# Nanobody mutations at an arsenate reductase interface

The target was arsenate reductase from Cytophaga.

Target sequence: MPNITLFGIKNCDTMQKAFHWLDSKHIAYTFHDFKKGNLTQEDVSFWLKDLTIEEVINKKGTTWKKLSEDEKNAVSNENAAIELILKNPSLVKRPLVQMGKKHVVGFNPEQWDILFS

Starting nanobody, numbered sequentially along the chain: DVQLVESGGGSVQAGGSLRLSCAASGKTDNINVMGWFRQAPGKEREGVAAGNAVIDSTYYADSVKGRFTVSLDNAENTVYLQMNSLKPEDTALYYCAATEIVSGRYGAPEAYQYWGQGTQVTVSS

In silico complex, binder last:
């Protein structure tokens, strides 16, 4: 099993469900908490080698809806999207799960049963 | 990286109490589990207690349940061990340990990345 890293916010209901699911399956992981300010340009760049900007950014939440039109239009440029994510980590769909070079976005126990089997 | 500094060890009479603390410094942002191990002369290092900051859970070895309490202060990257009703068999060198990896193997030394120098606890009869 490759090393597993979860990115997100500790106190989010979906994150807690994911953590408890991983613990119940005895799956080892590390956790990078957005609230601790530990998200880097290198982290986000690595995600985008596997995921599209659309897969990473939650465009249905209030953080996205509060962005200016200039900010929203800039996300088509990868460097601008990275800068926006670093300023606004809550834009990231969570959990974002990194498994080596592969990534999974969101917690779905049926999907995860297959993926981590 | 990460440096762990224990304090609070010492000598007490059986039935007494001690409180150990361990502060983590350096690149601590991703430390998710902190715990305590002990090693008596001629014995293997054994897990005592640990705290998981991600899901706010604790682990205790059977030999210390009800007598020892582990607690984490995530804001200060510090783990504490309150040791009550101490027995001579609790005499050991107590080590703080920490890891970024949450594996559920709280009592296994190989699950931990970082270790303190140890603080001696001596319980006389």
């Amino acid at each position: 099993m490759p090393n597993i890293t979860l990115f997100g916010i500790k106190n989010c209901d979906t994150m807690q469900k994911a953590f408890h699911w991983l613990d119940s399956k005895h799956i080892a992981y590390t956790f990078h908490d957005f609230k601790k300010g530990n998200l880097t340009q290198e982290d986000v760049s690595f995600w985008l080698k596997d995921l599209t900007i659309e897969e990473v950014i939650n465009k249905k939440g209030t953080t996205w809806k509060k962005l200016s039109e200039d900010e929203k239009n800039a996300v088509s440029n990868e460097n601008a999207a990275i800068e926006l994510i670093l300023k606004n980590p809550s834009l990231v769909k969570r959990p974002l799960v990194q498994m080596g070079k592969k990534h999974v976005v969101g917690f779905n126990p049926e999907q995860w049963d297959i993926l981590f089997s | 990286d990460v440096q762990l500094v224990e304090s609070g060890g010492g000598s007490v009479q059986a039935g007494g109490s001690l409180r150990l603390s361990c502060a983590a410094s350096g690149k601590t942002d991703n430390i998710n589990v902190m715990g305590w191990f002990r090693q008596a002369p001629g014995k293997e290092r054994e897990g005592v207690a640990a705290g998981n900051a991600v899901i706010d859970s604790t682990y205790y070895a059977d030999s210390v349940k009800g007598r020892f309490t582990v607690s984490l202060d995530n804001a200060e990257n510090t783990v504490y061990l309150q040791m009550n009703s101490l027995k001579p068999e609790d005499t050991a060198l107590y080590y703080c340990a920490a890891t970024e990896i949450v594996s559920g193997r709280y009592g296994a030394p190989e699950a931990y990345q970082y270790w303190g120098q140890g603080t001696q606890v001596t319980v006389s009869s």

All structures and binding effects described here came from computational prediction, and none was measured in a laboratory.

## CDR1, CDR2 and the base of CDR3

The first candidate changed the nanobody from N to Q at position 30 and from D to K at position 56, and the modelled interaction got weaker. N30 had rested against target H32 and hydrogen-bonded to target N38, whereas Q30 only grazed them. K56 lost the salt bridge from D56 to target K10, plausibly because both were now positive, although the two mutations could not be judged separately.

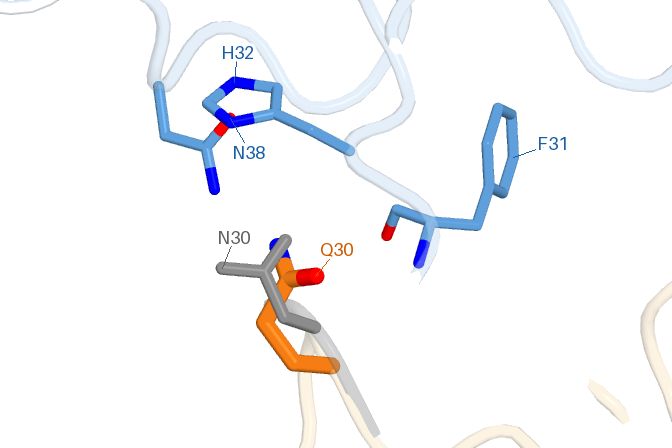
N to Q at position 30 beside target F31, H32 and N38, with the old side chain gray, the new one orange and target residues blue. Throughout, dashed lines are the polar contacts of just the one model drawn; the text counts only contacts that most of the models share.

E to P at position 100 was predicted to boost binding, and this candidate became the current lead. Both residues only brushed target Y29 and T30, and hydrogen bonds from CDR1 to target K36 and N38 were lost, so contacts did not explain the gain. Proline may have helped by stiffening CDR3 or removing a charge.

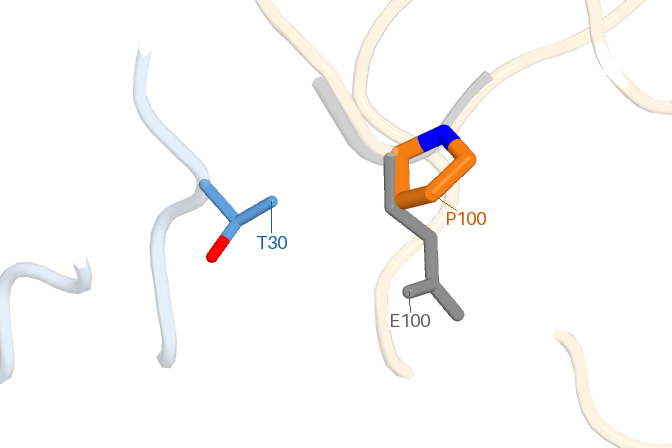
E to P at position 100, with target T30.

With V to N at position 54, the modelled interaction weakened. Valine had nestled against target F19, Y29 and F31. Asparagine kept the backbone hydrogen bond to target Q16 but lost Y29, suggesting that a polar amide suited this aromatic cluster less well.

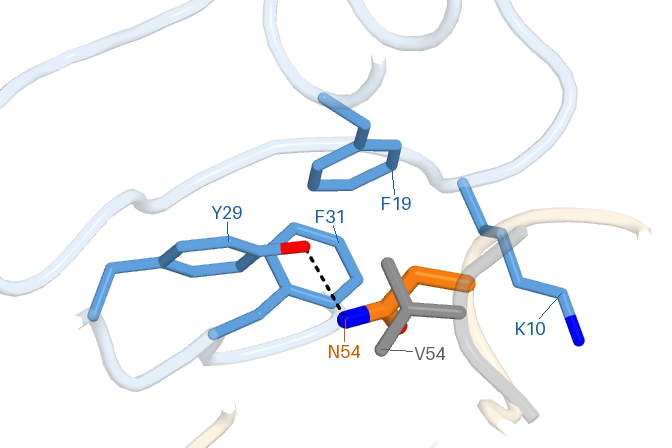
V to N at position 54, with target K10, F19, Y29 and F31.

Pairing N to T at position 30 with D to I at position 56 was predicted to diminish binding. The nanobody gave up a faint contact from N30 to target F31 and the salt bridge to target K10, and neither replacement engaged the target consistently. The salt bridge was probably the greater loss.

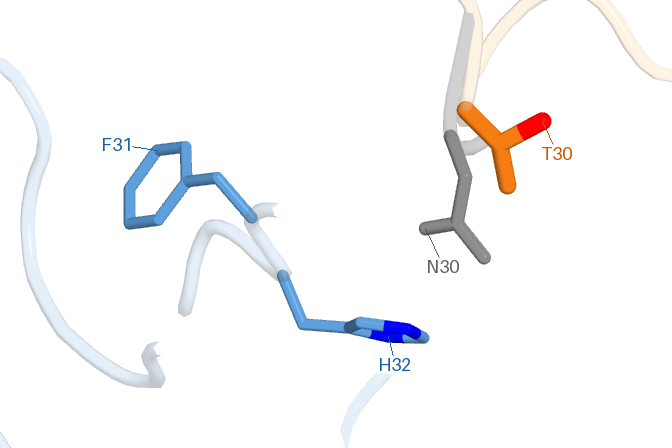
N to T at position 30, with target F31 and H32.

## CDR3 along the target strand

The next candidate combined D to E at position 29, I to W at position 101 and V to M at position 102, and its modelled interaction was much weaker. E29 lost the hydrogen bond from D29 to target N38, while M102 preserved valine's backbone pairing and side-chain contact with target Y29. I101 had lightly touched target A28, Y29 and T30, but W101 lay against M1 and P2 at the target's N-terminus.

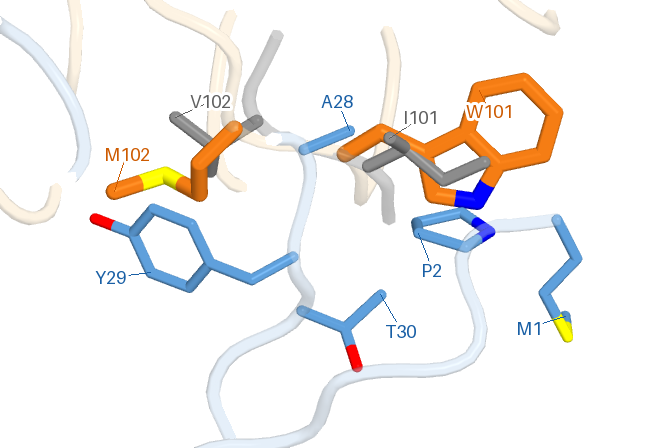
V to M at position 102 and I to W at position 101, with target M1, P2, A28, Y29 and T30.

Alone, I to W at position 101 was also predicted to diminish binding sharply, so it could have accounted for the preceding loss. The ring again met target M1 and P2 instead of the stretch from A28 to T30. A chain end is often mobile and may have offered poor support.

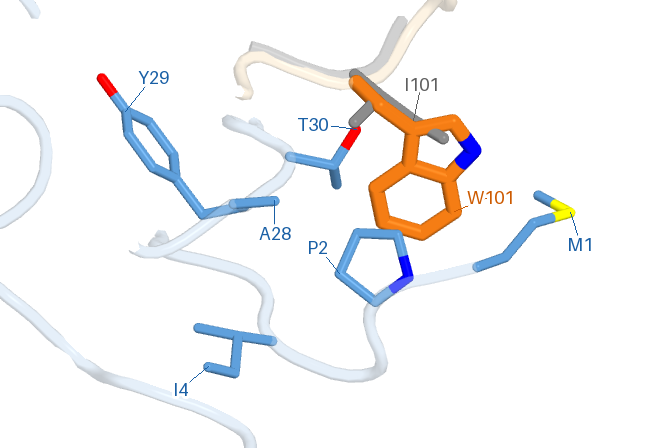
I to W at position 101, with target M1, P2, I4, A28, Y29 and T30.

S to R at position 103 weakened the modelled interaction. Arginine made fuller contact with target A28 than serine had, but gained no salt bridge. That contact may not have repaid the cost of confining a long, charged side chain.

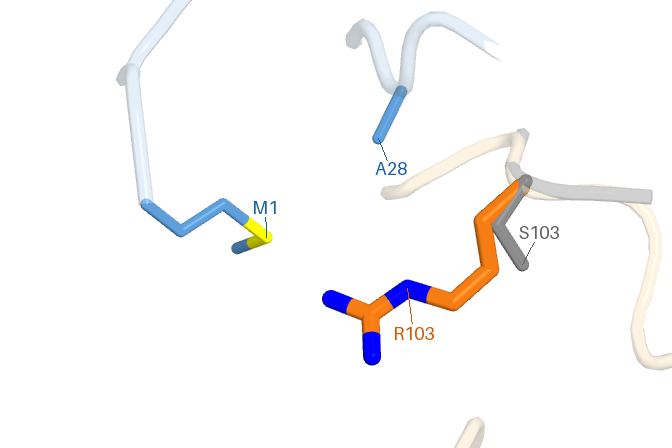
S to R at position 103, with target M1 and A28.

## The K36 loop and the aromatic surface

D to F at position 29 left predicted binding essentially unchanged, and the current lead was retained. The ring leaned against target N38 in place of aspartate's hydrogen bond, and nanobody N32 gained a hydrogen bond to the backbone of target F31. The polar contact at position 29 thus appeared replaceable.

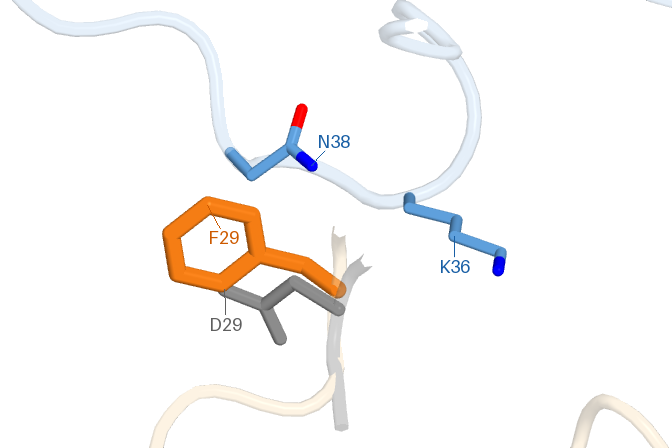
D to F at position 29, with target K36 and N38.

Even the conservative V to I at position 54 was predicted to diminish binding. Isoleucine kept the backbone bond to target Q16 and all three aromatic neighbours. The contacts showed no cause, although the site may have had little room for an extra carbon.

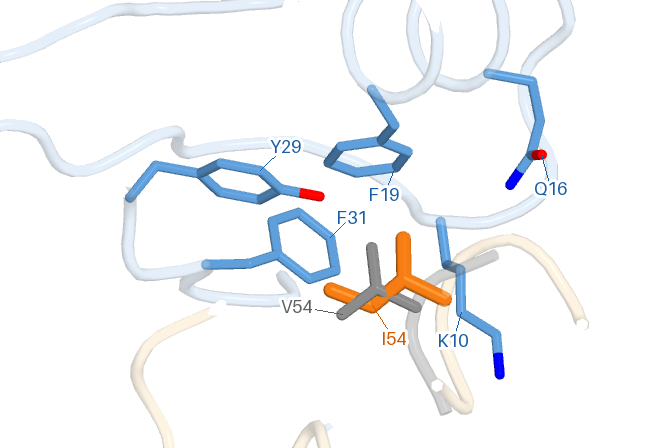
V to I at position 54, with target K10, Q16, F19, Y29 and F31.

When N to R at position 30 accompanied D to Y at position 56, the modelled interaction again got weaker. R30 lay against target H32 and hydrogen-bonded to it, while Y56 hydrogen-bonded to target N11. These gains apparently failed to offset the lost salt bridge to target K10.

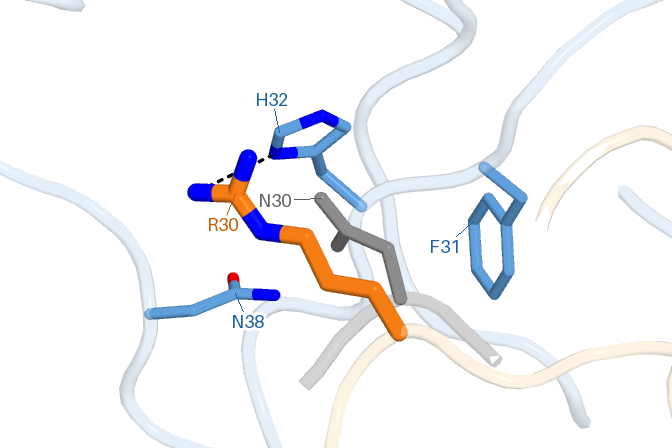
N to R at position 30, with target F31, H32 and N38.

V to D at position 102 greatly weakened the modelled interaction, and the nanobody could no longer be placed reliably. Valine had paired with target Y29 through its backbone while also resting against that residue. A carboxylate, which is costly to strip of water, probably fitted this close contact poorly.

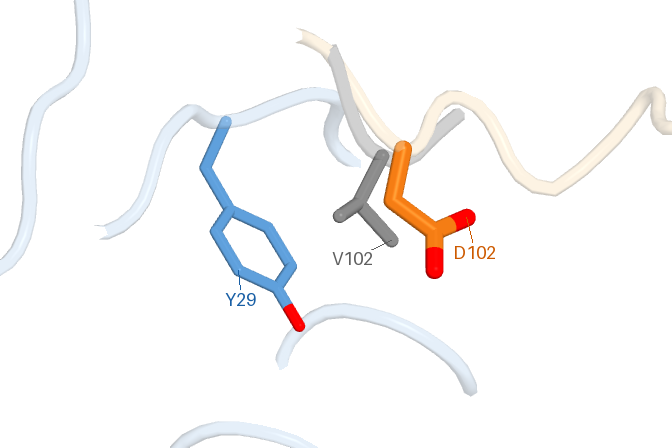
V to D at position 102, laid onto the earlier design's pose, with target Y29.

Together, D to P at position 29 and I to L at position 55 were predicted to boost binding, and both entered the current lead. P29 sat against target N38 instead of hydrogen-bonding to it. L55 kept isoleucine's contacts with target F19 and H20 and also reached D23 on the same helix. Elsewhere, nanobody N32 hydrogen-bonded to the backbone of target F31, and framework residues N74 and N77 to target K36. The pair may have seated the whole nanobody better, but neither mutation was tested alone.

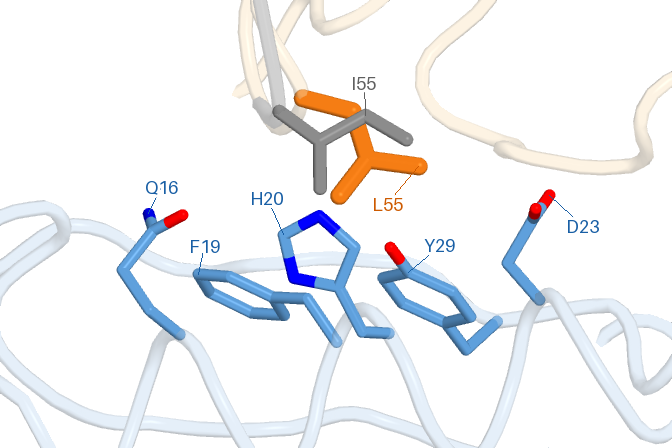
I to L at position 55, with target Q16, F19, H20, D23 and Y29.

The modelled interaction weakened with I to M at position 31. The backbone of I31 had hydrogen-bonded to target K36, which M31 only skimmed. The branched side chain may have helped hold CDR1 in the shape needed for that bond.

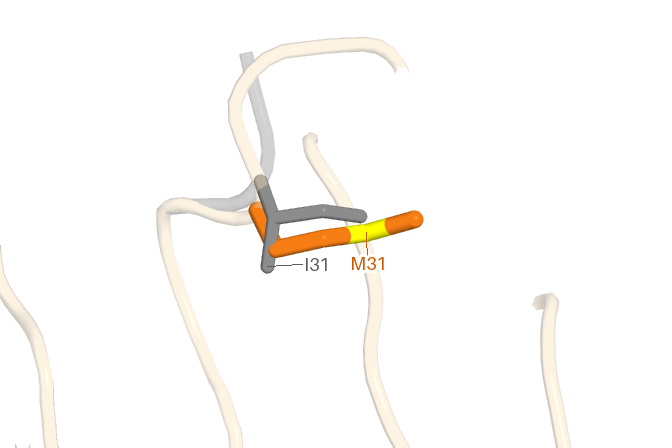
I to M at position 31, with no target residue close enough to be drawn.

V to D at position 54 was predicted to diminish binding severely and yielded no dependable docking arrangement. Burying a charge where valine had met target F19, Y29 and F31 was the likely cause, consistent with the milder loss for asparagine.

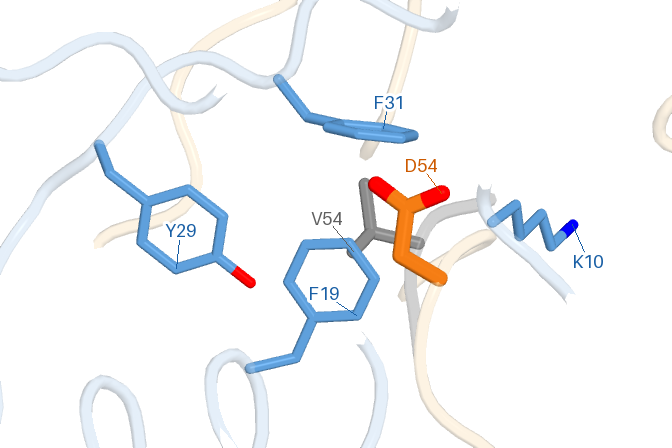
V to D at position 54, with target K10, F19, Y29 and F31.

A candidate with N to M at position 32, V to D at position 54 and L to N at position 55 also gave a far weaker modelled interaction, with its placement uncertain. It removed the side chain that hydrogen-bonded to target F31 and both hydrophobic side chains facing target F19. Since D54 alone had been so damaging, little could be inferred about the other two mutations.

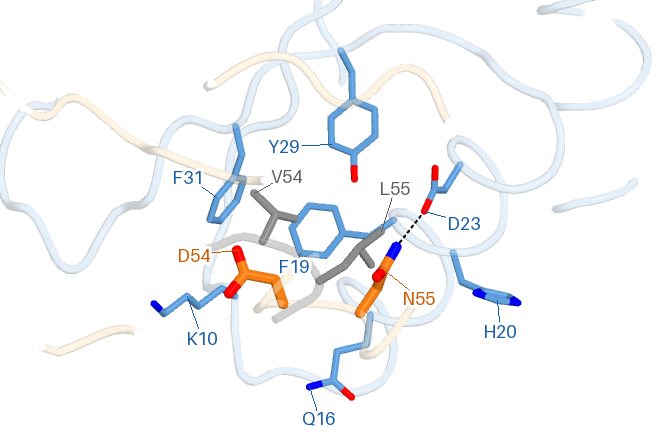
V to D at position 54 and L to N at position 55, with target K10, Q16, F19, H20, D23, Y29 and F31.

## CDR1 and CDR3 around target T30

Combining N to D at position 30, I to W at position 101 and G to L at position 107 strengthened the modelled interaction, and all three passed into the current lead. D30 kept asparagine's contact and hydrogen bond with target H32 and added contact with F31. Where I101 had made only glancing contacts, W101 now covered target N3, A28, Y29 and T30, rather than the chain end it had met earlier. Position 107 stayed clear of the target. No mutation could be credited individually, but the fit of tryptophan appeared to depend on the rest of the nanobody.

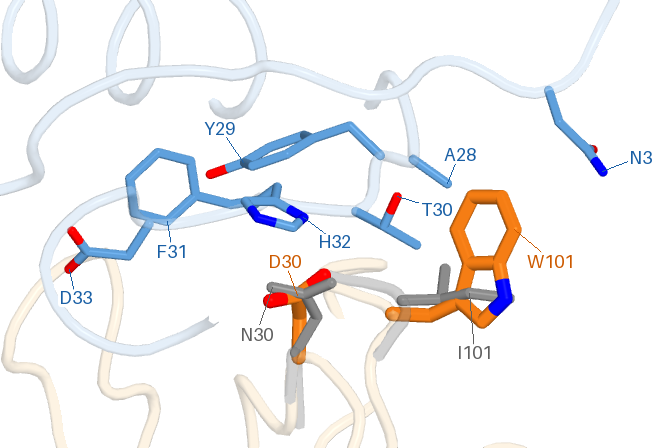
I to W at position 101 and N to D at position 30, with target N3, A28, Y29, T30, F31, H32 and D33.

Reverting D to N at position 30 and P to E at position 100 was predicted to diminish binding. N30 still touched target H32 but lost the hydrogen bond and the F31 contact, and E100 only brushed target T30, against which proline had rested. This agreed with proline's earlier benefit without isolating either reversion.

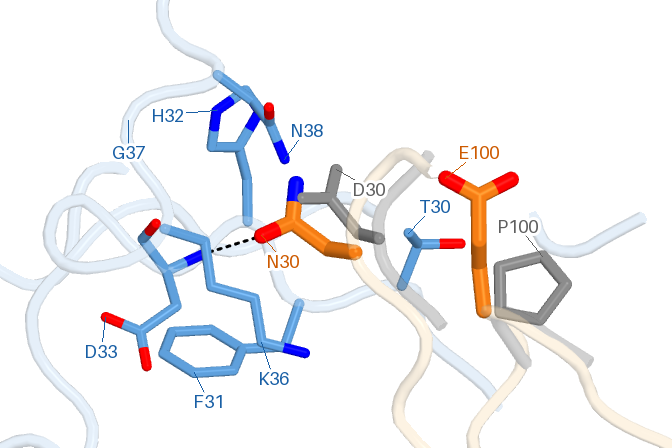
D to N at position 30 and P to E at position 100, with target T30, F31, H32, D33, K36, G37 and N38.

R to G at position 105 made the modelled interaction weaker, although neither residue had lasting contact with the target. Nanobody W101 lost target T30, and nanobody N74 lost its hydrogen bond to target K36. Glycine may have loosened CDR3 and thereby shifted the interface.

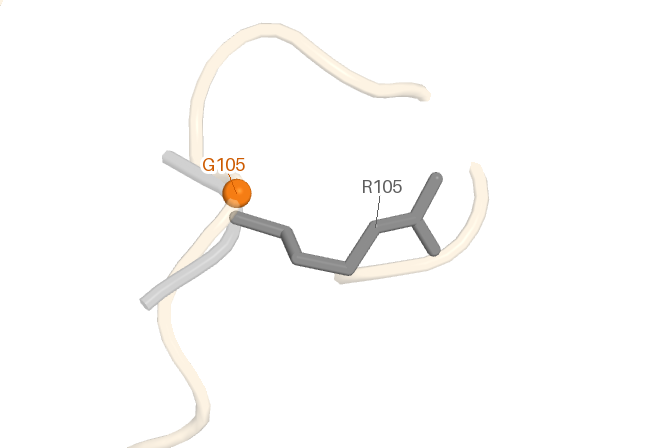
R to G at position 105, with no target residue close enough to be drawn.

## The interface as a whole

The best design carried P29, D30, L55, P100, W101 and L107. It was predicted to bind far more strongly than the starting nanobody, through a confidently modelled interface.

Final sequence: DVQLVESGGGSVQAGGSLRLSCAASGKTPDINVMGWFRQAPGKEREGVAAGNAVLDSTYYADSVKGRFTVSLDNAENTVYLQMNSLKPEDTALYYCAATPWVSGRYLAPEAYQYWGQGTQVTVSS

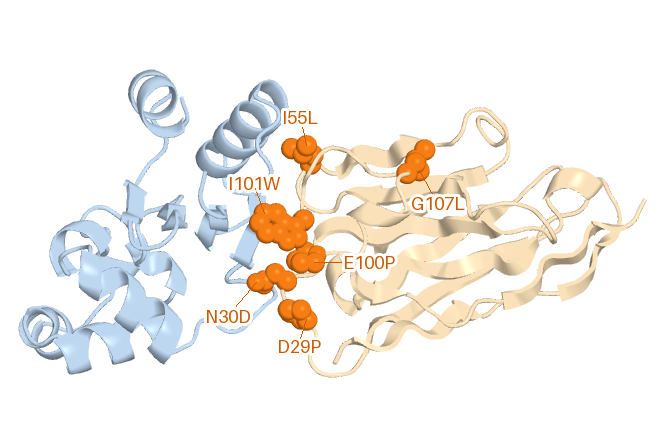
The final complex, with the target pale blue, the nanobody pale orange and side chains that differ from the start as orange spheres.

The predictions favored a hydrophobic core on the binder: compact V54 against target F19, Y29 and F31, L55 along the helix at F19, H20 and D23, and nonpolar V102 paired with the backbone of target Y29. They favored P100 beside target T30, and W101 only in the setting where it lay across target N3 and A28 to T30.

Around that core, the favored design placed acidic D56 at target K10, D30 at target H32, N32 at the backbone of target F31, and N74 and N77 at target K36. Every candidate lacking D56 fared worse, although each also changed position 30.

The predictions most strongly disfavored aspartate at binder positions 54 and 102, and W101 lying against the target's N-terminus. They also argued against a polar or larger residue at position 54, methionine at 31, arginine at 103 and glycine at 105.